Student: The target is small ribosomal subunit protein uS15: MPLDAAVKKSIMAEYATSEGDTGSPEVQVAMLTQRIRDLTEHLKTHQHDHHSRRGLLLLVGQRRNLLKYMAKKDINRYRSIIERLGIRR

The starting nanobody, numbered sequentially along its chain, is: AVQLQASGGGFVQPGGSLRLSCAASGFPFALRYMGWFRQAPGKEREFVSAINGDGDSTYYADSVKGRFTISRDNSKNTVYLQMNSLRAEDTATYYCAAGKRKDVRSPDGYDYWGQGTQVTVSS

Computed backbone of the complex, before any changes:
């Protein structure tokens, strides 16, 4: 599920690492996490929506890969974002 | 504007149950830790319970373990506290809060606070 523009703006404002940041790993992980949680809620009441279920799995994989990249580049930034968002290691 | 509206408090006999709700708006609710704190007159605000954004990590003060259950419904932007086996010492104003950091047990870990709801357990 794509994010509404207002939701994107709110996430960018909260998770930006610098002024005007729209694409840092932190913002991207937060965006993916919001989409994952939205799809998870959707699937609770639409359990036969196999398109959305496949989309959820793809988003989880994308987030995992981005978190792996963050951990390689700066372990402290990785630890900070997973703690902020409540993501299990 | 951020709003956290706690409700569900009231008067109850010892051993009774109450369910608190906290409705949130103005921030990305599903990305935040949510917590419940309480404060009795003349005492400092103390940690009660917290839950992560996914709802799969929950935290409890020792004094409430086994009696209170935190949950959340991200489709309704609401966090809940089910309080069973209530005791006189549970009497307090209960506050919900939204946090940015994993330090879920300290009030310093939370930057948005509700106005609270009163829970009174008659002795």

Tutor: All structures and outcomes here are model predictions, not experimental measurements.

Student: What does the first trial, R101->G in CDR3, do?

Tutor: Predicted affinity is higher, and this variant becomes the reference, the design that further mutations are made on and compared with. The arginine has no stable partner, while the glycine just grazes target E83 and R84. Removing a long, positive side chain near R84 may help, or the loop may benefit from glycine's flexibility.

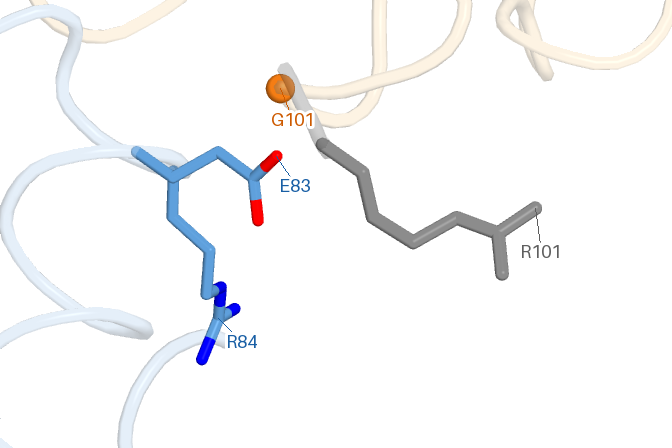
R101->G beside target E83 and R84, with the old side chain in gray, the new in orange and target residues in blue. Each close-up shows one of several predicted models, with close polar atoms joined by dashes; only those that persist from model to model count as bonds in the text.

Student: And D54->Q in CDR2?

Tutor: Predicted binding is far weaker, so D54 stays. The aspartate lies against target R37 and forms a salt bridge with it, whereas the glutamine variant has no reliable bound pose. Glutamine is longer and neutral, which suggests that a short, negative side chain suits this arginine.

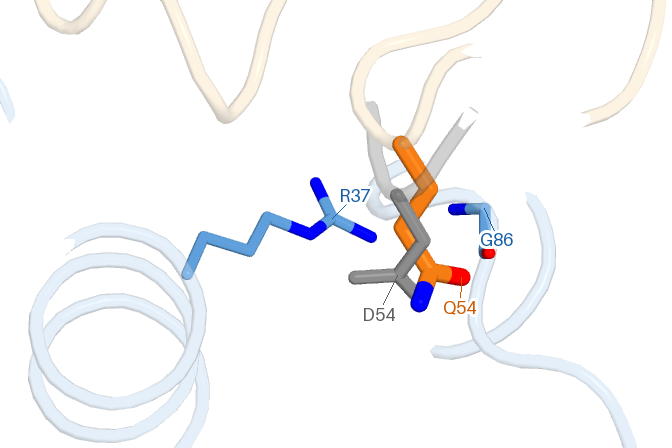
D54->Q with target R37 and G86.

Student: What about G53->P/Y112->K, in CDR2 and CDR3?

Tutor: The pair far outperforms the reference in silico, and both mutations are carried forward. Binder G53 only brushes target R37, but proline rests against both R37 and G86. Binder Y112 has no lasting contact, while lysine forms a salt bridge with target E14, which binder P28 now also touches. Meanwhile, binder N52 loses its hydrogen bond to the target G86 backbone, and D54 its packing against R37. A stiffer loop and the new charge pair could both help, but this trial cannot separate them.

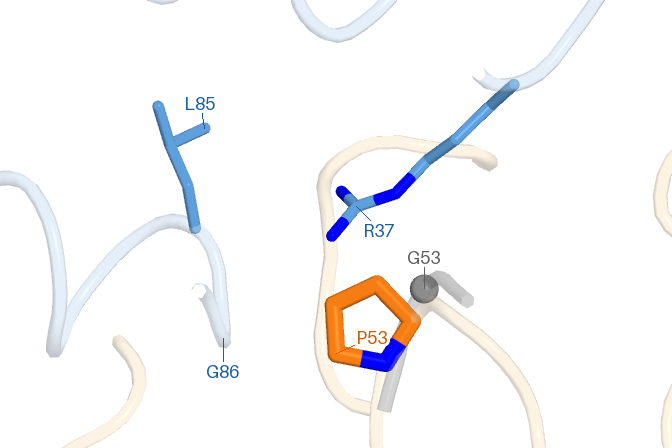
G53->P among target R37, L85 and G86.

Student: How does G26->S/G101->D fare?

Tutor: It underperforms badly in silico, and neither mutation is kept. Position 26, in CDR1, skims target S10 either way. Binder D101 lies closer against target R84 than glycine does, while P28 loses contact with target S10. An acid beside an arginine looks attractive, so the contacts do not readily explain a drop this large, and either mutation could be responsible.

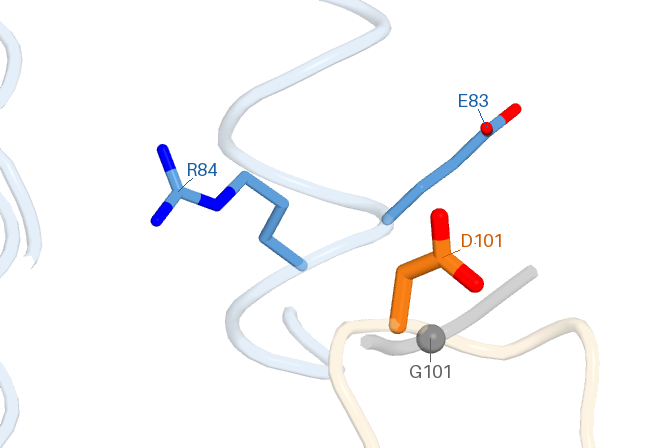
G101->D near target E83 and R84.

Student: What happens with N52->H in CDR2?

Tutor: Predicted binding is stronger, making this the new reference. The asparagine has no steady partner at this stage. Histidine restores the hydrogen bond to the target G86 backbone, adds one to R88 and packs against both, although binder P53 loses its G86 contact. The ring seems to supply polar atoms and a packing surface together, which suits this target loop.

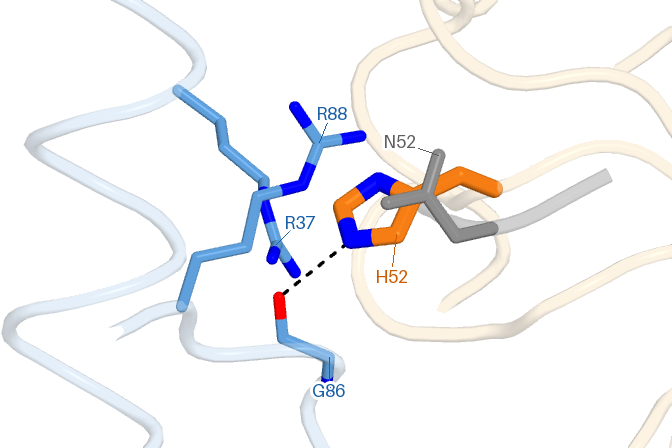
N52->H with target R37, G86 and R88.

Student: And F27->T/G101->R, in CDR1 and CDR3?

Tutor: Predicted affinity is much lower, and the reference stands. Binder F27 lightly touches target S10 and E14, whereas threonine hydrogen-bonds to E14. The restored arginine leans on target E83, which glycine only grazes. Despite these additions, the salt bridge from binder K112 to E14 disappears. The pair also undoes an earlier favorable mutation, so threonine cannot take all the blame.

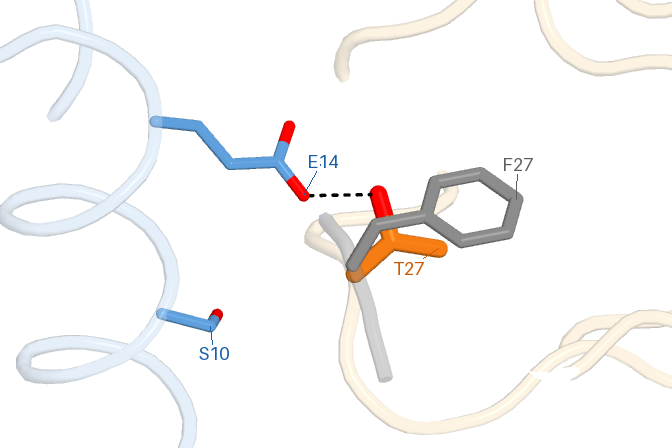
F27->T beside target S10 and E14.

Student: What does K100->G in CDR3 do?

Tutor: It gives much weaker predicted binding, so lysine is retained. Both residues make only glancing contact with target E83 and R84, but in the variant binder Y33 no longer rests on target G86. The lysine may help hold the binding loops in shape, since its direct contacts explain little.

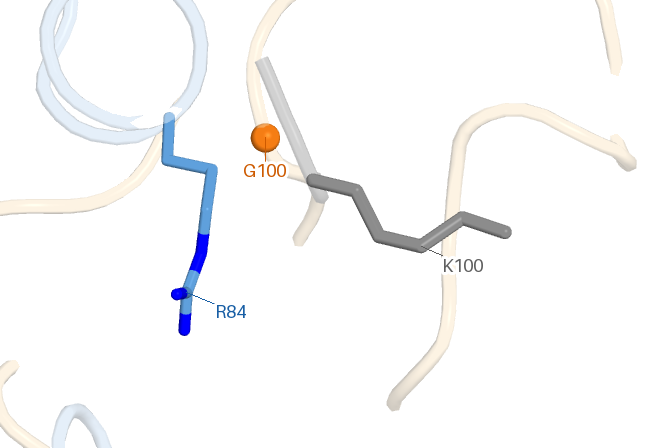
K100->G near target R84.

Student: How about L31->F in CDR1?

Tutor: Predicted affinity is far lower, and the mutation is dropped. Leucine nestles among target I11, Y15, A30, T33, Q34 and L85, a largely hydrophobic pocket formed by helices. With phenylalanine, the nanobody cannot be placed with confidence. The rigid ring is probably too bulky for a site that fits a branched aliphatic side chain.

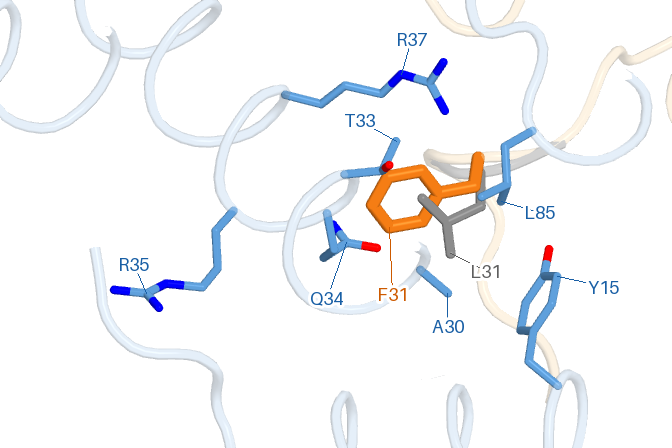
L31->F laid onto the reference pose, among target residues including Y15, A30, Q34 and L85.

Student: And L31->Y at the same position?

Tutor: This also underperforms by a wide margin in silico, so L31 stays. Leucine's pocket contacts again give way to an uncertain pose. Tyrosine brings an aromatic ring plus a hydroxyl that is costly to bury without a partner, consistent with a pocket selective for size and shape.

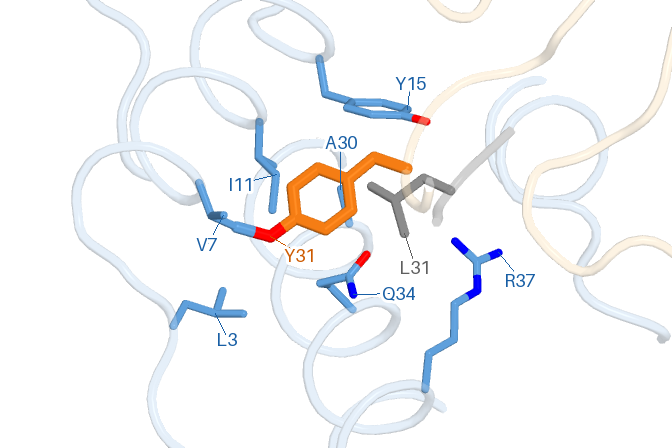
L31->Y with target residues including I11, Y15, A30 and Q34.

Student: What comes of K100->A/K102->G, both in CDR3?

Tutor: Predicted binding is far weaker, and both lysines remain. In the reference, K100 sits at the edge of target E83 and R84, and K102 lies against E83. The variant has no dependable pose. Losing that packing, removing positive charge near E83 or loosening the loop could each contribute.

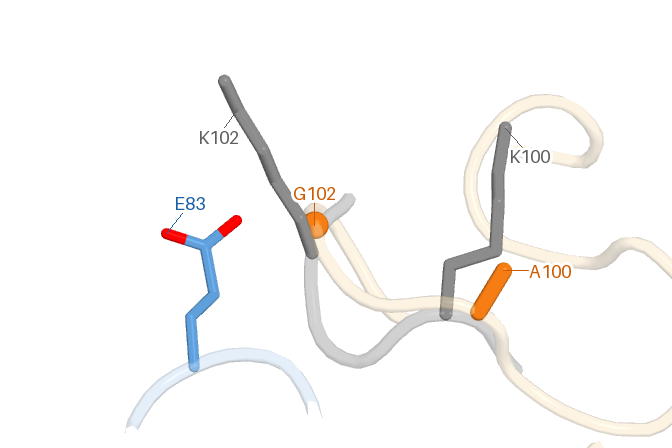
K100->A/K102->G laid onto the reference pose, beside target E83.

Student: What about F27->M?

Tutor: The reference far outperforms it in silico and is kept. Methionine retains the faint contact with target S10 but not with E14. Binder A30 gains packing against target R37, yet P28 loses target S10, and K112 loses its salt bridge to E14. The phenylalanine ring may support neighboring binder residues in a way that a flexible chain cannot.

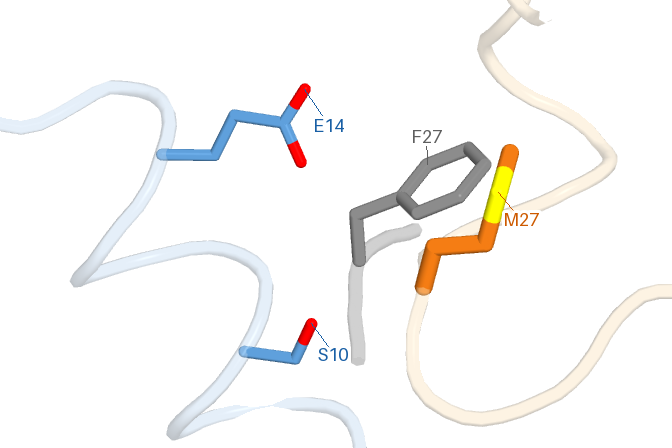
F27->M near target S10 and E14.

Student: How does S57->E in CDR2 compare?

Tutor: Predicted affinity is essentially unchanged, so the reference keeps serine. A hydrogen bond to target R88 becomes a salt bridge with the same residue. The added attraction may be offset by the cost of desolvating and ordering a longer, charged side chain.

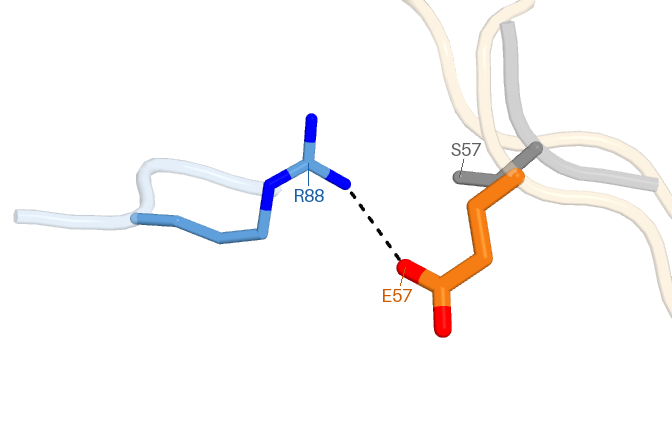
S57->E beside target R88.

Student: And H52->W/K102->T?

Tutor: Together they make predicted binding much weaker, and neither is adopted. Binder H52 normally engages target G86 and R88, and K102 touches target E83, but this variant yields no trustworthy pose. Tryptophan may crowd the target loop, and threonine may be too short to reach E83, though neither effect is isolated.

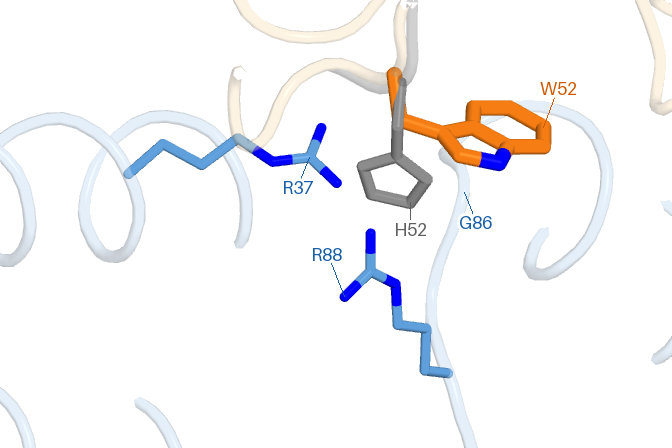
H52->W laid onto the reference pose, with target R37, G86 and R88.

Student: What is the result of K100->E?

Tutor: Much lower predicted affinity, leaving the reference as it is. The lysine hardly touches target E83 and R84, yet with glutamate no convincing complex emerges. Repulsion from E83 is possible, but neutral glycine also does poorly here, so losing the lysine itself probably matters.

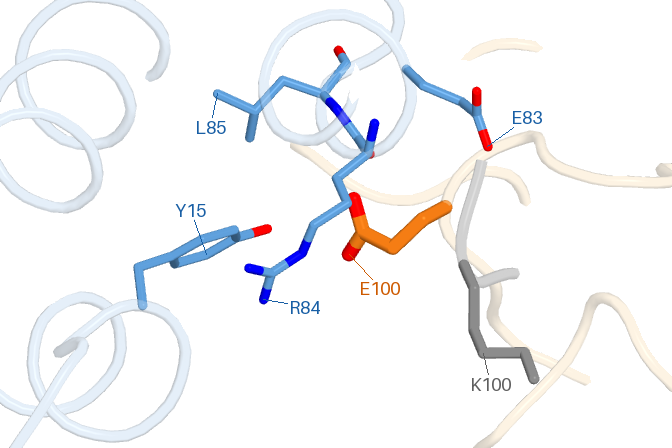
K100->E laid onto the reference pose, near target Y15, E83, R84 and L85.

Student: How does F27->V do?

Tutor: It underperforms heavily in silico, so F27 is retained. Valine grazes target S10 and E14 just as phenylalanine does, but binder P28 loses S10, and K112 loses E14. That salt bridge vanishes in the threonine, methionine and valine variants alike, which points to a structural role for the aromatic ring.

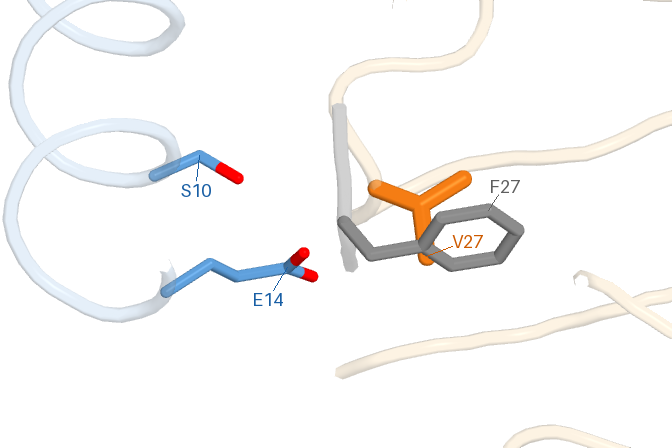
F27->V with target S10 and E14.

Student: What about L31->K/S57->W?

Tutor: Predicted binding is far weaker, and the pair is discarded. The reference has L31 in the helical pocket and S57 hydrogen-bonded to target R88, while the variant's placement is uncertain. Burying a charge in that pocket is a likely penalty, although a bulky tryptophan beside R88 could also hurt.

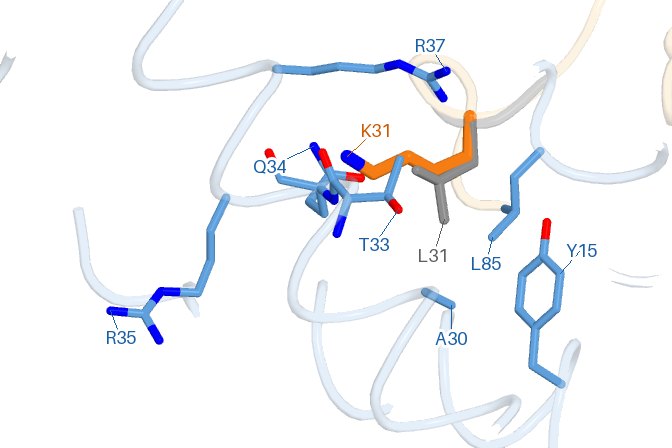
L31->K laid onto the reference pose, among target residues including Y15, A30, T33 and L85.

Student: And P28->H/H52->D, in CDR1 and CDR2?

Tutor: Predicted affinity is much lower, so the reference holds. Binder P28 fits against target S10, I11 and E14, and H52 against G86 and R88, but the variant offers no reliable pose to compare. Histidine may fit the helix less well than compact proline, and aspartate lacks a ring to pack on the target loop. Their separate effects are unknown.

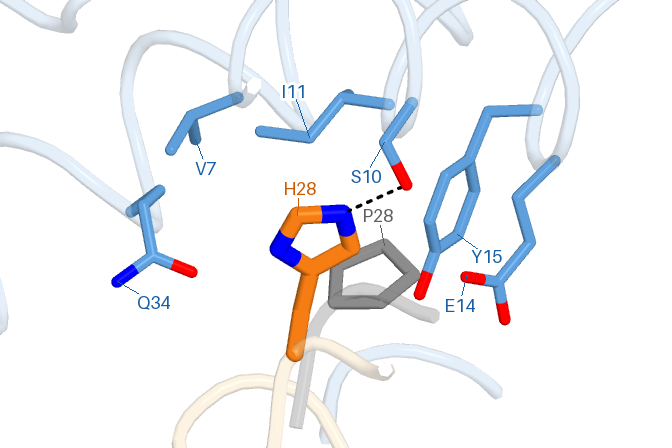
P28->H with target residues including S10, I11, E14 and Y15.

Student: Which design is best overall?

Tutor: The one carrying N52->H/G53->P/R101->G/Y112->K, which far outperforms the starting nanobody in silico and has a confidently predicted interface: AVQLQASGGGFVQPGGSLRLSCAASGFPFALRYMGWFRQAPGKEREFVSAIHPDGDSTYYADSVKGRFTISRDNSKNTVYLQMNSLRAEDTATYYCAAGKGKDVRSPDGYDKWGQGTQVTVSS

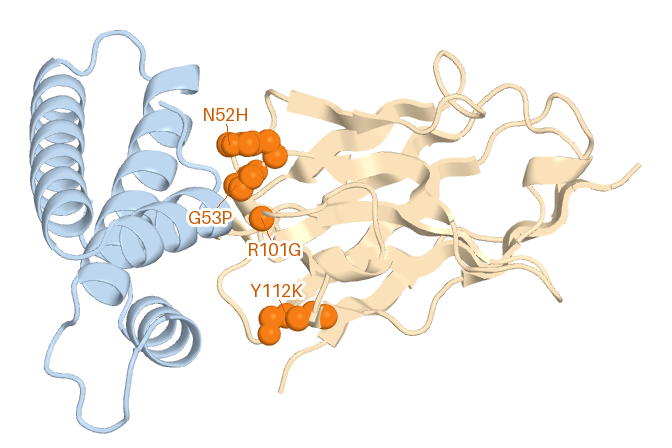
The final complex, with the target in pale blue, the binder in pale orange and side chains that differ from the start as orange spheres.

Student: What does this target want from a binder?

Tutor: The predictions favor compact hydrophobic residues in CDR1, with L31 in the pocket between target helices and P28 against S10, I11 and E14. Complementary charges surround them: binder D54 pairs with target R37, binder R32 and K112 pair with target E14, and binder K102 lies against target E83. Target R37 also receives packing from binder P53 and a hydrogen bond from the backbone of binder A30. At the target loop bearing G86 and R88, the predictions favor histidine at binder position 52, supported by Y33 and by serine or glutamate at 57.

They also favor glycine at 101 and keeping F27 and K100, although all three hardly touch the target. They disfavor aromatic rings at 31, probably a charge there too, and exchanging the acid at 54 for neutral glutamine. An added contact alone does not ensure higher predicted affinity, especially when others are lost nearby.